# Antibody Fv replacements against a CdiI immunity protein

The target is a CdiI immunity protein domain-containing protein from Gammaproteobacteria.

Target sequence: MIIATETYPALSYYLRCYLNQDFEEIFGSVDKALDAYRKTETINEQNEMIKEIRSLLESSYSEKELQKIILDDIDCNYFYPNEWSSCRNWLLNMLLKLKNS

Starting Fv, numbered sequentially along each chain: VH: QITLKESGPTLVKPTQTLTLTCTVSGFALRWYTVNWIRQPPGKALEWLGVILGPGIQFYNAAFMSRLTITKDNSKNQVVLTMNNMDPVDTATYYCARNDRGGKSRALQYWGQGTLVTVSS VL: DIQMTQSPSSLSASVGDRVTITCKASQDIKKKRAWYQQKPGKAPKLLIYDASTRATGVPDRFSGSGYGTDFTFTISSLQPEDIATYFCQQAYSLLLTFGQGTKLEIK

Structure prediction before any mutation:
Amino acid sequence: MIIATETYPALSYYLRCYLNQDFEEIFGSVDKALDAYRKTETINEQNEMIKEIRSLLESSYSEKELQKIILDDIDCNYFYPNEWSSCRNWLLNMLLKLKNS
Amino acid sequence: QITLKESGPTLVKPTQTLTLTCTVSGFALRWYTVNWIRQPPGKALEWLGVILGPGIQFYNAAFMSRLTITKDNSKNQVVLTMNNMDPVDTATYYCARNDRGGKSRALQYWGQGTLVTVSS
Amino acid sequence: DIQMTQSPSSLSASVGDRVTITCKASQDIKKKRAWYQQKPGKAPKLLIYDASTRATGVPDRFSGSGYGTDFTFTISSLQPEDIATYFCQQAYSLLLTFGQGTKLEIK
Repeated sequence: MIIATETYPALSYYLRCYLNQDFEEIFGSVDKALDAYRKTETINEQNEMIKEIRSLLESSYSEKELQKIILDDIDCNYFYPNEWSSCRNWLLNMLLKLKNS
Repeated sequence: QITLKESGPTLVKPTQTLTLTCTVSGFALRWYTVNWIRQPPGKALEWLGVILGPGIQFYNAAFMSRLTITKDNSKNQVVLTMNNMDPVDTATYYCARNDRGGKSRALQYWGQGTLVTVSS
Repeated sequence: DIQMTQSPSSLSASVGDRVTITCKASQDIKKKRAWYQQKPGKAPKLLIYDASTRATGVPDRFSGSGYGTDFTFTISSLQPEDIATYFCQQAYSLLLTFGQGTKLEIK
């Protein structure tokens, strides 16, 4: 059994605390939530999130397993399947945005 | 064991600034949302505002011109500052925490409350 | 703001009675509400959240139901220690709002 908040602590923090139940009311959009994260959190924290996203992208998890990790175990309130064909495509988009200054 | 405790009790004079400190234990403030709620004697609960894990605040519009909520994660403290106090602000003030991860805004954990009296 | 209108404002009942308190939200809040018990001089205690889920350690006699705008809170068999004021709360919006309370007394 994986404990996602211990294995992916920086990603879990972003997904729980920024993509919370109220994220659209607070930030306006998923993209603006990530913008707020980048403005608020240190470069070291952001680099840890980048590392964890790469780890997930390099994993052998199926889409079903990734969906469970993100939506259930971590408790992200953004239902990415409505806008993204897969968790990996969404994660890759986040990674690209985090690496662009 | 998860606990929250408000400083006080406090007596302030009209027009003075109230400062209350909520000291927490058993959880990391970085991860959780903390609310401030007050209850005037014999009256209903009034939500004042909230500070999120990342340090973002939202306030009840009725109070936002004179209310500030801040925190220090390393000291396990959330601080309420309310300017220009008036006798109608006399109430018991509570800090309270939501359940895990923002899934519910139900307030599972409450401080015992602190009486704030505003009088000359 | 989401207004929560609670009824009745006060209630007298006998030990063993079924007690029902209602709360109406000014807009659809789905299952996102809670019920609290507050005894004199104490902080509120969460009893029910997300419509019908009992908080840990809450006796089975306390229950909640409803969806959308109309909600009920029930004590199936009133006990002497249930003397308190009861509040509903909407948990749908970040701006939390509470009902006015129902003061429950034993006859």

All structures and outcomes here are computed predictions of the interface, not measurements.

## Light A91T

Q: Light Ala91, in CDR-L3, only grazes target Gln21. Is the A91T variant predicted to bind better than the starting design, worse, or the same?

A: About the same, so the starting design remains the current lead. Thr91 makes no lasting target contact, which suggests that its added hydroxyl and methyl groups have little to engage.

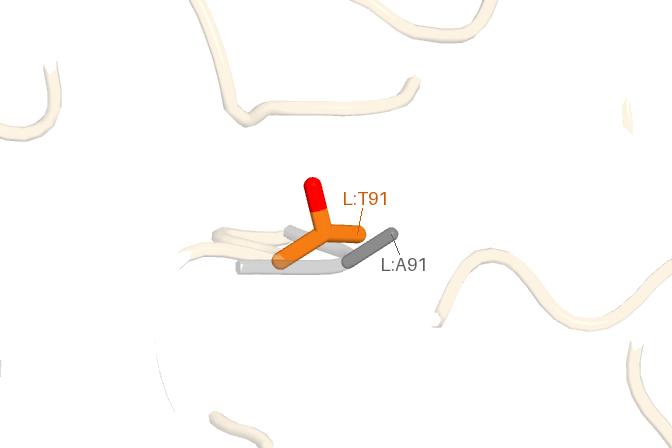
Light A91T, with the old side chain gray and the new one orange; target residues, blue in close-ups, are too distant to appear here. The close-ups each come from a single predicted structure, whose polar contacts are dashed; the text counts only contacts that most of the models share.

## Heavy R100I+R105I

Q: In CDR-H3, heavy Arg100 sits near the like charge of target Arg16, while heavy Arg105 rests against target Gln21 and forms a salt bridge with Asp22. Weaker or stronger: predicted binding with R100I+R105I?

A: Far weaker, and the pair is dropped. Ile100 has no stable contact and Ile105 merely brushes Gln21. Losing the salt bridge probably outweighs any relief from repulsion and the light chain's new backbone hydrogen bonds, though this variant cannot separate the replacements.

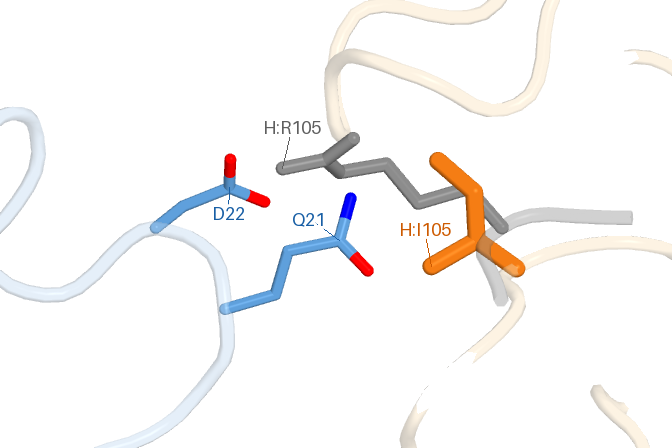
Heavy R105I with target Gln21 and Asp22.

## Heavy P54I+G102T

Q: Heavy Pro54, in CDR-H2, lies against target Cys17 and Tyr18, and heavy Gly102, in CDR-H3, skims target Gln21. What is the predicted effect of P54I+G102T on complex formation?

A: Complex formation is predicted to be favoured, and this becomes the current lead. Ile54 keeps proline's contacts and adds target Tyr13 and Phe27, while heavy Trp31 gains Cys17. Thr102 has no steady partner. A branched hydrocarbon plausibly fills this aromatic patch better, although the two replacements arrive together.

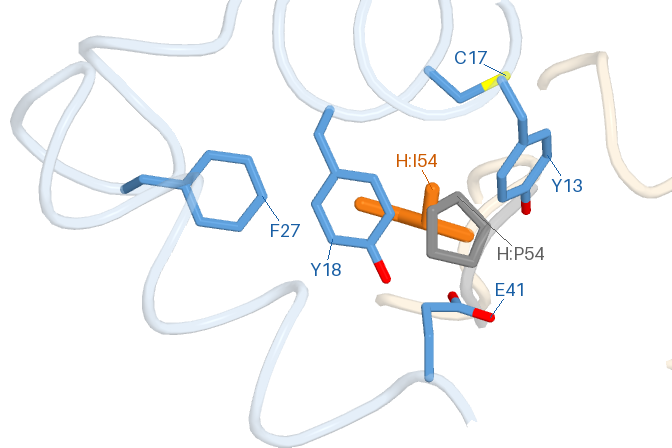
Heavy P54I with target Tyr13, Cys17, Tyr18 and Phe27.

## Heavy R30H

Q: Heavy Arg30, in CDR-H1, leans on target Tyr13, makes a backbone hydrogen bond to it, and forms a salt bridge with target Glu45. Is R30H predicted to bind better than the current lead, worse, or the same?

A: Far worse, so Arg30 stays. His30 preserves both Tyr13 interactions, but the salt bridge disappears, as does heavy Ile54's contact with Tyr13. Histidine, shorter and mostly neutral, is probably a poor partner for Glu45.

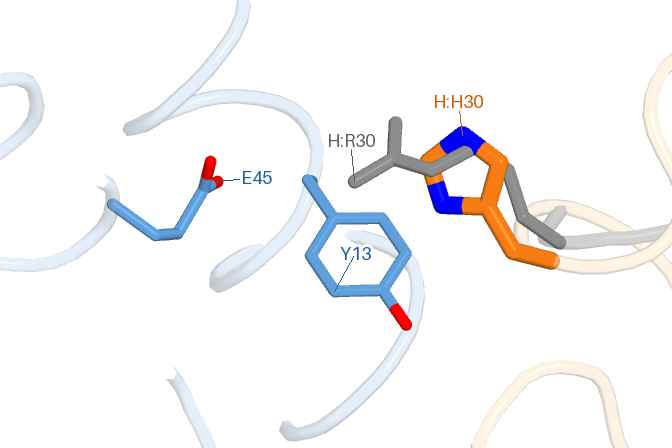
Heavy R30H with target Tyr13 and Glu45.

## Heavy G53A

Q: Heavy Gly53, in CDR-H2, hardly reaches target Tyr13. Weaker or stronger: modelled binding with G53A?

A: Stronger in the prediction, and G53A joins the current lead. Ala53 nestles against target Cys17 and makes a backbone hydrogen bond to Tyr13. The methyl group may fill a small gap while steadying the loop.

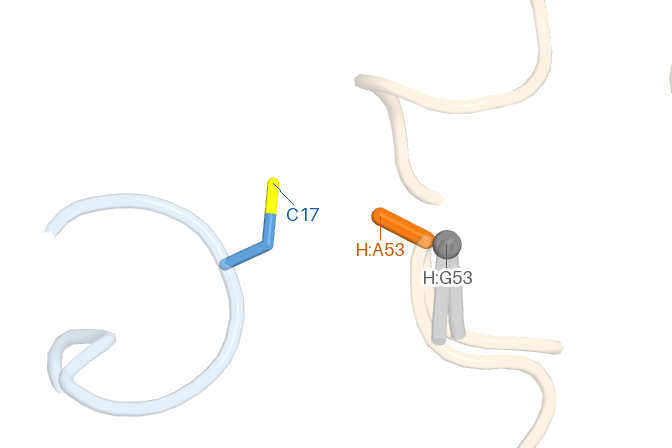
Heavy G53A with target Cys17.

## Heavy I56E+R100W

Q: Heavy Ile56, in CDR-H2, contacts target Phe27, and heavy Arg100 now lies against target Arg16 despite their like charges. How is I56E+R100W expected to affect complex formation?

A: Complex formation is predicted to be disfavoured, and neither replacement is kept. Trp100 touches Arg16 without the repulsion, but Glu56 loses Phe27 and only grazes target Ile26. Placing a carboxylate beside hydrophobic residues is a likely cost, though tryptophan's share is unknown.

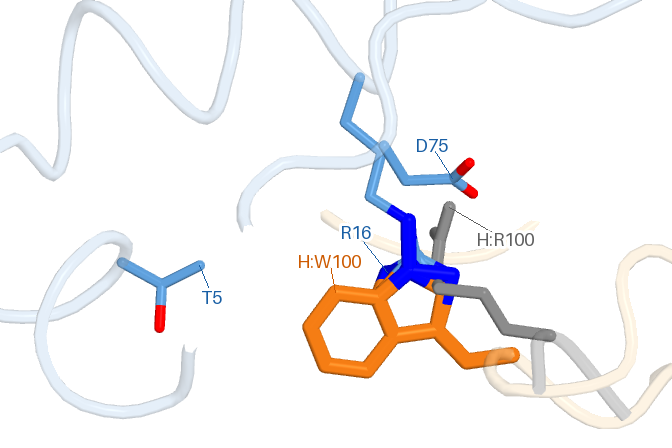
Heavy R100W with target Thr5, Arg16 and Asp75.

## Heavy R105M

Q: Heavy Arg105 lies along target Gln21 and pairs with Asp22. Is the R105M variant predicted to bind better than the current lead, worse, or the same?

A: Worse, so Arg105 stays. Met105 scarcely meets Gln21 and cannot form the salt bridge, and heavy Trp31 loses target Cys17. Methionine is long and flexible but neutral, so this single replacement suggests that the positive charge matters.

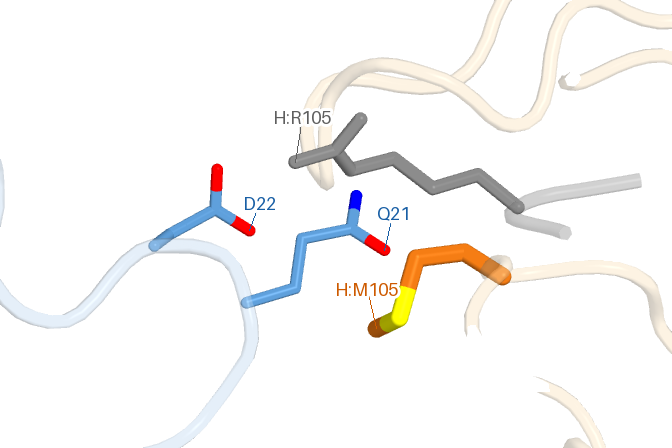
Heavy R105M with target Gln21 and Asp22.

## Heavy R30S+R100Y

Q: Heavy Arg30 engages target Tyr13 and Glu45, while heavy Arg100 abuts target Arg16. Weaker or stronger: predicted binding with R30S+R100Y?

A: Much weaker, and the current lead stands. Tyr100 contacts target Arg16 and Asp75 and hydrogen-bonds to Arg16 and the Ile74 backbone. Ser30, however, only brushes target Tyr13 and Cys17, and heavy Ala53 and Ile54 lose their Tyr13 interactions. As with R30H, removing Arg30 seems to cost a salt bridge and unsettle neighbouring contacts, which could mask any benefit from tyrosine.

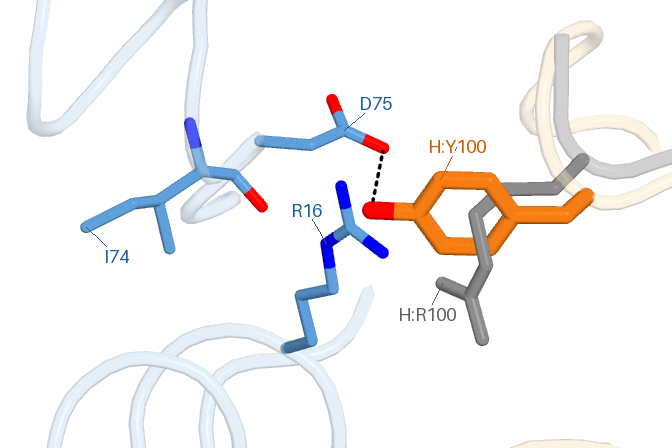
Heavy R100Y with target Arg16, Ile74 and Asp75.

## Heavy I54K+F58I

Q: In CDR-H2, heavy Ile54 sits among target Tyr13, Cys17, Tyr18 and Phe27, and heavy Phe58 rests on target Ile26. What is the predicted effect of I54K+F58I on complex formation?

A: Complex formation is predicted to be strongly disfavoured, and the pair is discarded. No reliable bound arrangement emerges, so the new contacts are unknown. Burying lysine's charge in a hydrophobic patch could be responsible, as could removing the ring at heavy position 58.

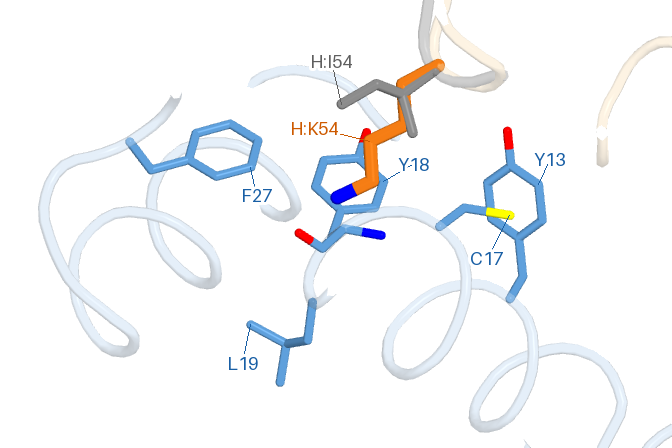
Heavy I54K, laid onto the earlier design's pose, with target Tyr13, Cys17, Tyr18 and Phe27.

## Light K32Y

Q: Light Lys32, in CDR-L1, has no persistent target contact. Is K32Y predicted to bind better than the current lead, worse, or the same?

A: About the same, and Lys32 stays. Tyr32 finds no partner either, so this position probably lies outside the working interface.

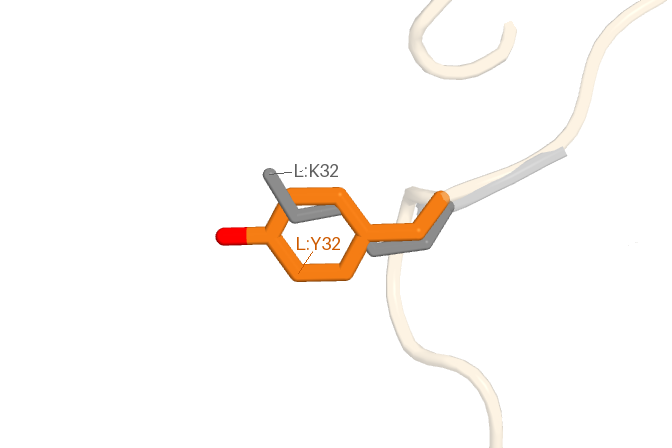
Light K32Y, with no target residue near enough to draw.

## Heavy L52Y+N98S

Q: Heavy Leu52, in CDR-H2, touches target Ile26, while heavy Asn98, in CDR-H3, makes no stable contact. Weaker or stronger: computed binding with L52Y+N98S?

A: Stronger in the prediction, and both replacements enter the current lead. Tyr52 keeps Ile26, reaches target Asn20 and Asp22, and hydrogen-bonds to Asp22, while Ser98 has no steady partner. Heavy Ile56 gains target Ile26 and light Leu94 gains target Glu25, though heavy Ala53 loses its hydrogen bond. Tyrosine's ring and hydroxyl seem suited to this boundary between hydrophobic and polar surface, but an indirect effect of Ser98 remains possible.

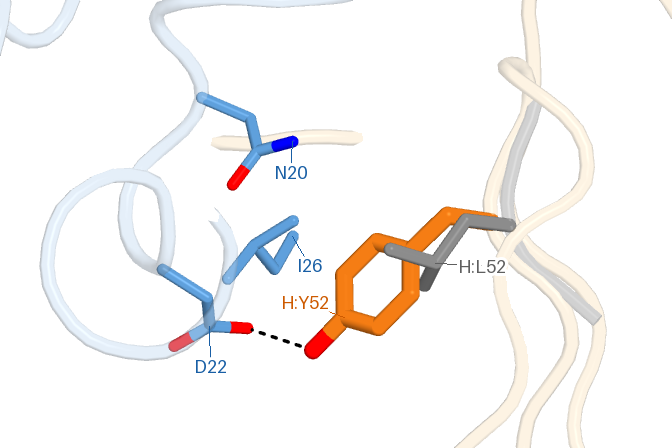
Heavy L52Y with target Asn20, Asp22 and Ile26.

## Heavy I56F+K103H

Q: Heavy Ile56 contacts target Ile26 and Phe27, and heavy Lys103, in CDR-H3, forms a salt bridge with target Asp75. How is I56F+K103H expected to affect complex formation?

A: It is predicted to leave complex formation essentially unaffected, and is not adopted. Phe56 retains only Ile26, His103 hydrogen-bonds to target Asp75 and Asn77, and light Leu94 loses its contacts. The hydrogen bonds may substitute for the salt bridge, or the replacements may offset each other.

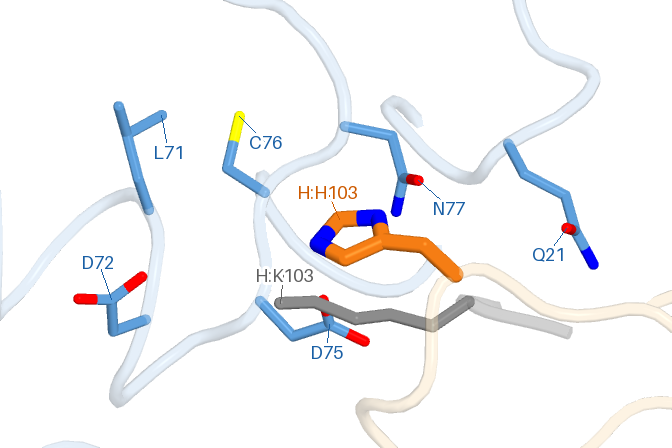
Heavy K103H with nearby target residues, including Gln21, Asp75 and Asn77.

## Heavy I54Y+F58Y

Q: Heavy Ile54 meets target Tyr13, Cys17, Tyr18 and Phe27, while heavy Phe58 now covers target Glu25 and Ile26. Is I54Y+F58Y predicted to bind better than the current lead, worse, or the same?

A: Far worse, so neither is kept. Tyr54 loses Tyr13, Tyr58 loses Glu25, and heavy Ile56 loses Ile26. Heavy Arg105 gains a salt bridge to Glu25 and a hydrogen bond to target Gln21's backbone, without rescuing the variant. The bulkier, more polar side chains may disturb a close fit, though neither can be blamed alone.

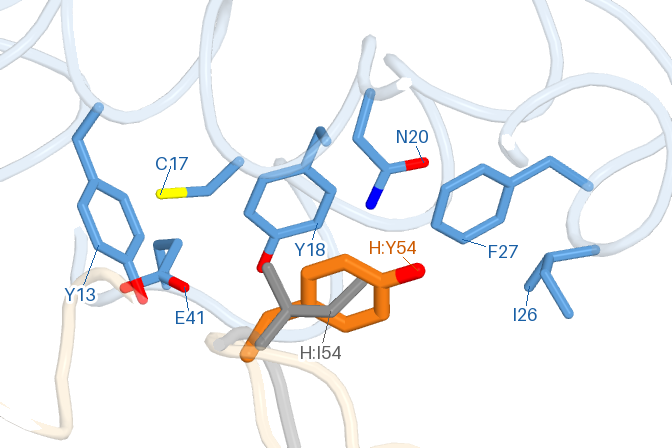
Heavy I54Y with nearby target residues, including Tyr13, Cys17, Tyr18 and Phe27.

## Heavy T102G

Q: Heavy Thr102 now lightly brushes target Gln21, Asp75 and Asn77. Weaker or stronger: predicted binding with T102G, which restores the starting residue?

A: Neither, and Thr102 stays. Gly102 makes a backbone hydrogen bond to Asp75 with no clear net benefit. Threonine thus seems dispensable, which points to Ile54 as the likelier source of the gain from P54I+G102T.

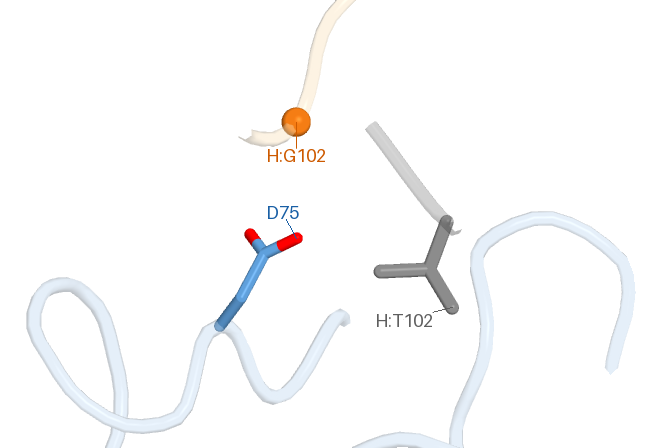
Heavy T102G with target Asp75, the old binder laid onto the new pose.

## Heavy K103G + light L94D

Q: Heavy Lys103 pairs with target Asp75, and light Leu94, in CDR-L3, lies against target Asp22 and Glu25. What is the predicted effect of heavy K103G + light L94D on complex formation?

A: Complex formation is predicted to be strongly disfavoured, and the current lead stands. Gly103 gives up the salt bridge and only skims target Gln21 and Asn77, while Asp94 brings a negative charge close to Glu25. Heavy Trp31 also loses target Cys17. Lost attraction and added repulsion may both contribute.

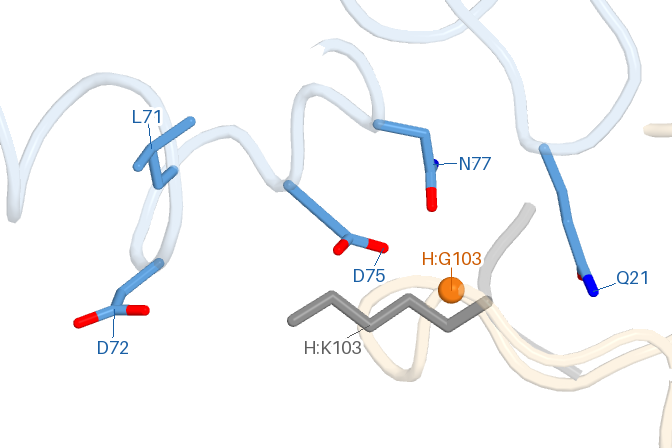
Heavy K103G with nearby target residues, including Gln21, Asp75 and Asn77.

## Heavy T102S

Q: Heavy Thr102 has only glancing contact with target Gln21, Asp75 and Asn77. Is T102S predicted to bind better than the current lead, worse, or the same?

A: About the same, so Thr102 is retained. Ser102 just reaches Gln21 and Asp75. With glycine, serine and threonine performing alike, this side chain appears to contribute little.

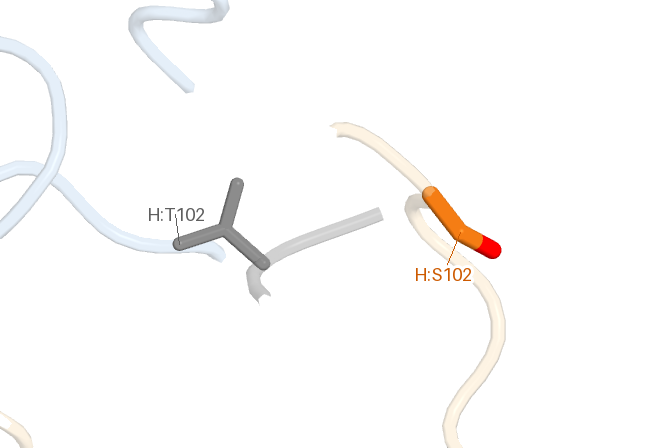
Heavy T102S, the old binder laid onto the new pose, with no target residue near enough to draw.

## The resulting design

The best design overall carries heavy L52Y+G53A+P54I+N98S+G102T and an unchanged light chain. It is predicted to bind far better than the start, with a confidently modelled interface.

Final sequence: VH: QITLKESGPTLVKPTQTLTLTCTVSGFALRWYTVNWIRQPPGKALEWLGVIYAIGIQFYNAAFMSRLTITKDNSKNQVVLTMNNMDPVDTATYYCARSDRGTKSRALQYWGQGTLVTVSS VL: DIQMTQSPSSLSASVGDRVTITCKASQDIKKKRAWYQQKPGKAPKLLIYDASTRATGVPDRFSGSGYGTDFTFTISSLQPEDIATYFCQQAYSLLLTFGQGTKLEIK

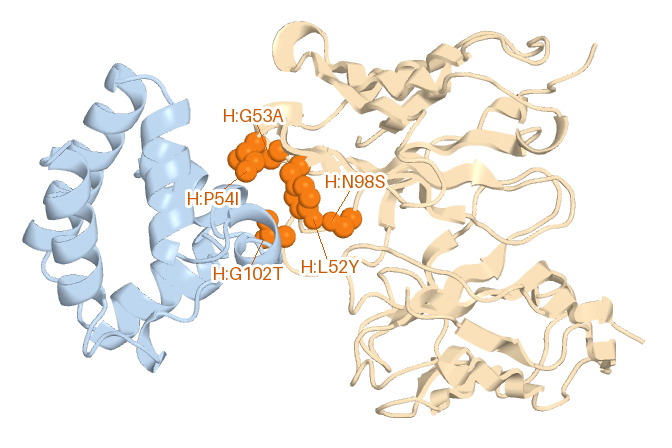
The whole final complex, with the target pale blue, the binder pale orange and side chains that differ from the start as orange spheres.

## What this target wants from a binder

The predictions favour a closely fitted, largely hydrophobic CDR-H2. Heavy Ala53 and Ile54 supply small and branched side chains for the patch formed by target Tyr13, Cys17, Tyr18 and Phe27, alongside heavy Trp31 from CDR-H1, which is never varied. Heavy Ile56 and Phe58 cover target Ile26, and heavy Tyr52 adds a ring with a hydrogen bond to target Asp22.

Around this core, they favour positive partners for the target's acids: heavy Arg30 for Glu45, heavy Arg105 for Asp22, and heavy Lys103 for Asp75, where a hydrogen-bonding histidine may also serve. Light position 94 appears suited to an uncharged residue such as leucine. Light positions 32 and 91 and heavy position 102 are indifferent to the replacements tried.

The predictions argue most directly against replacing heavy Arg30 or Arg105. On the less certain evidence of paired replacements, they also discourage charge at heavy 54 or 56, tyrosines at heavy 54 and 58 together, and removing the heavy 103 side chain while placing an acid at light 94.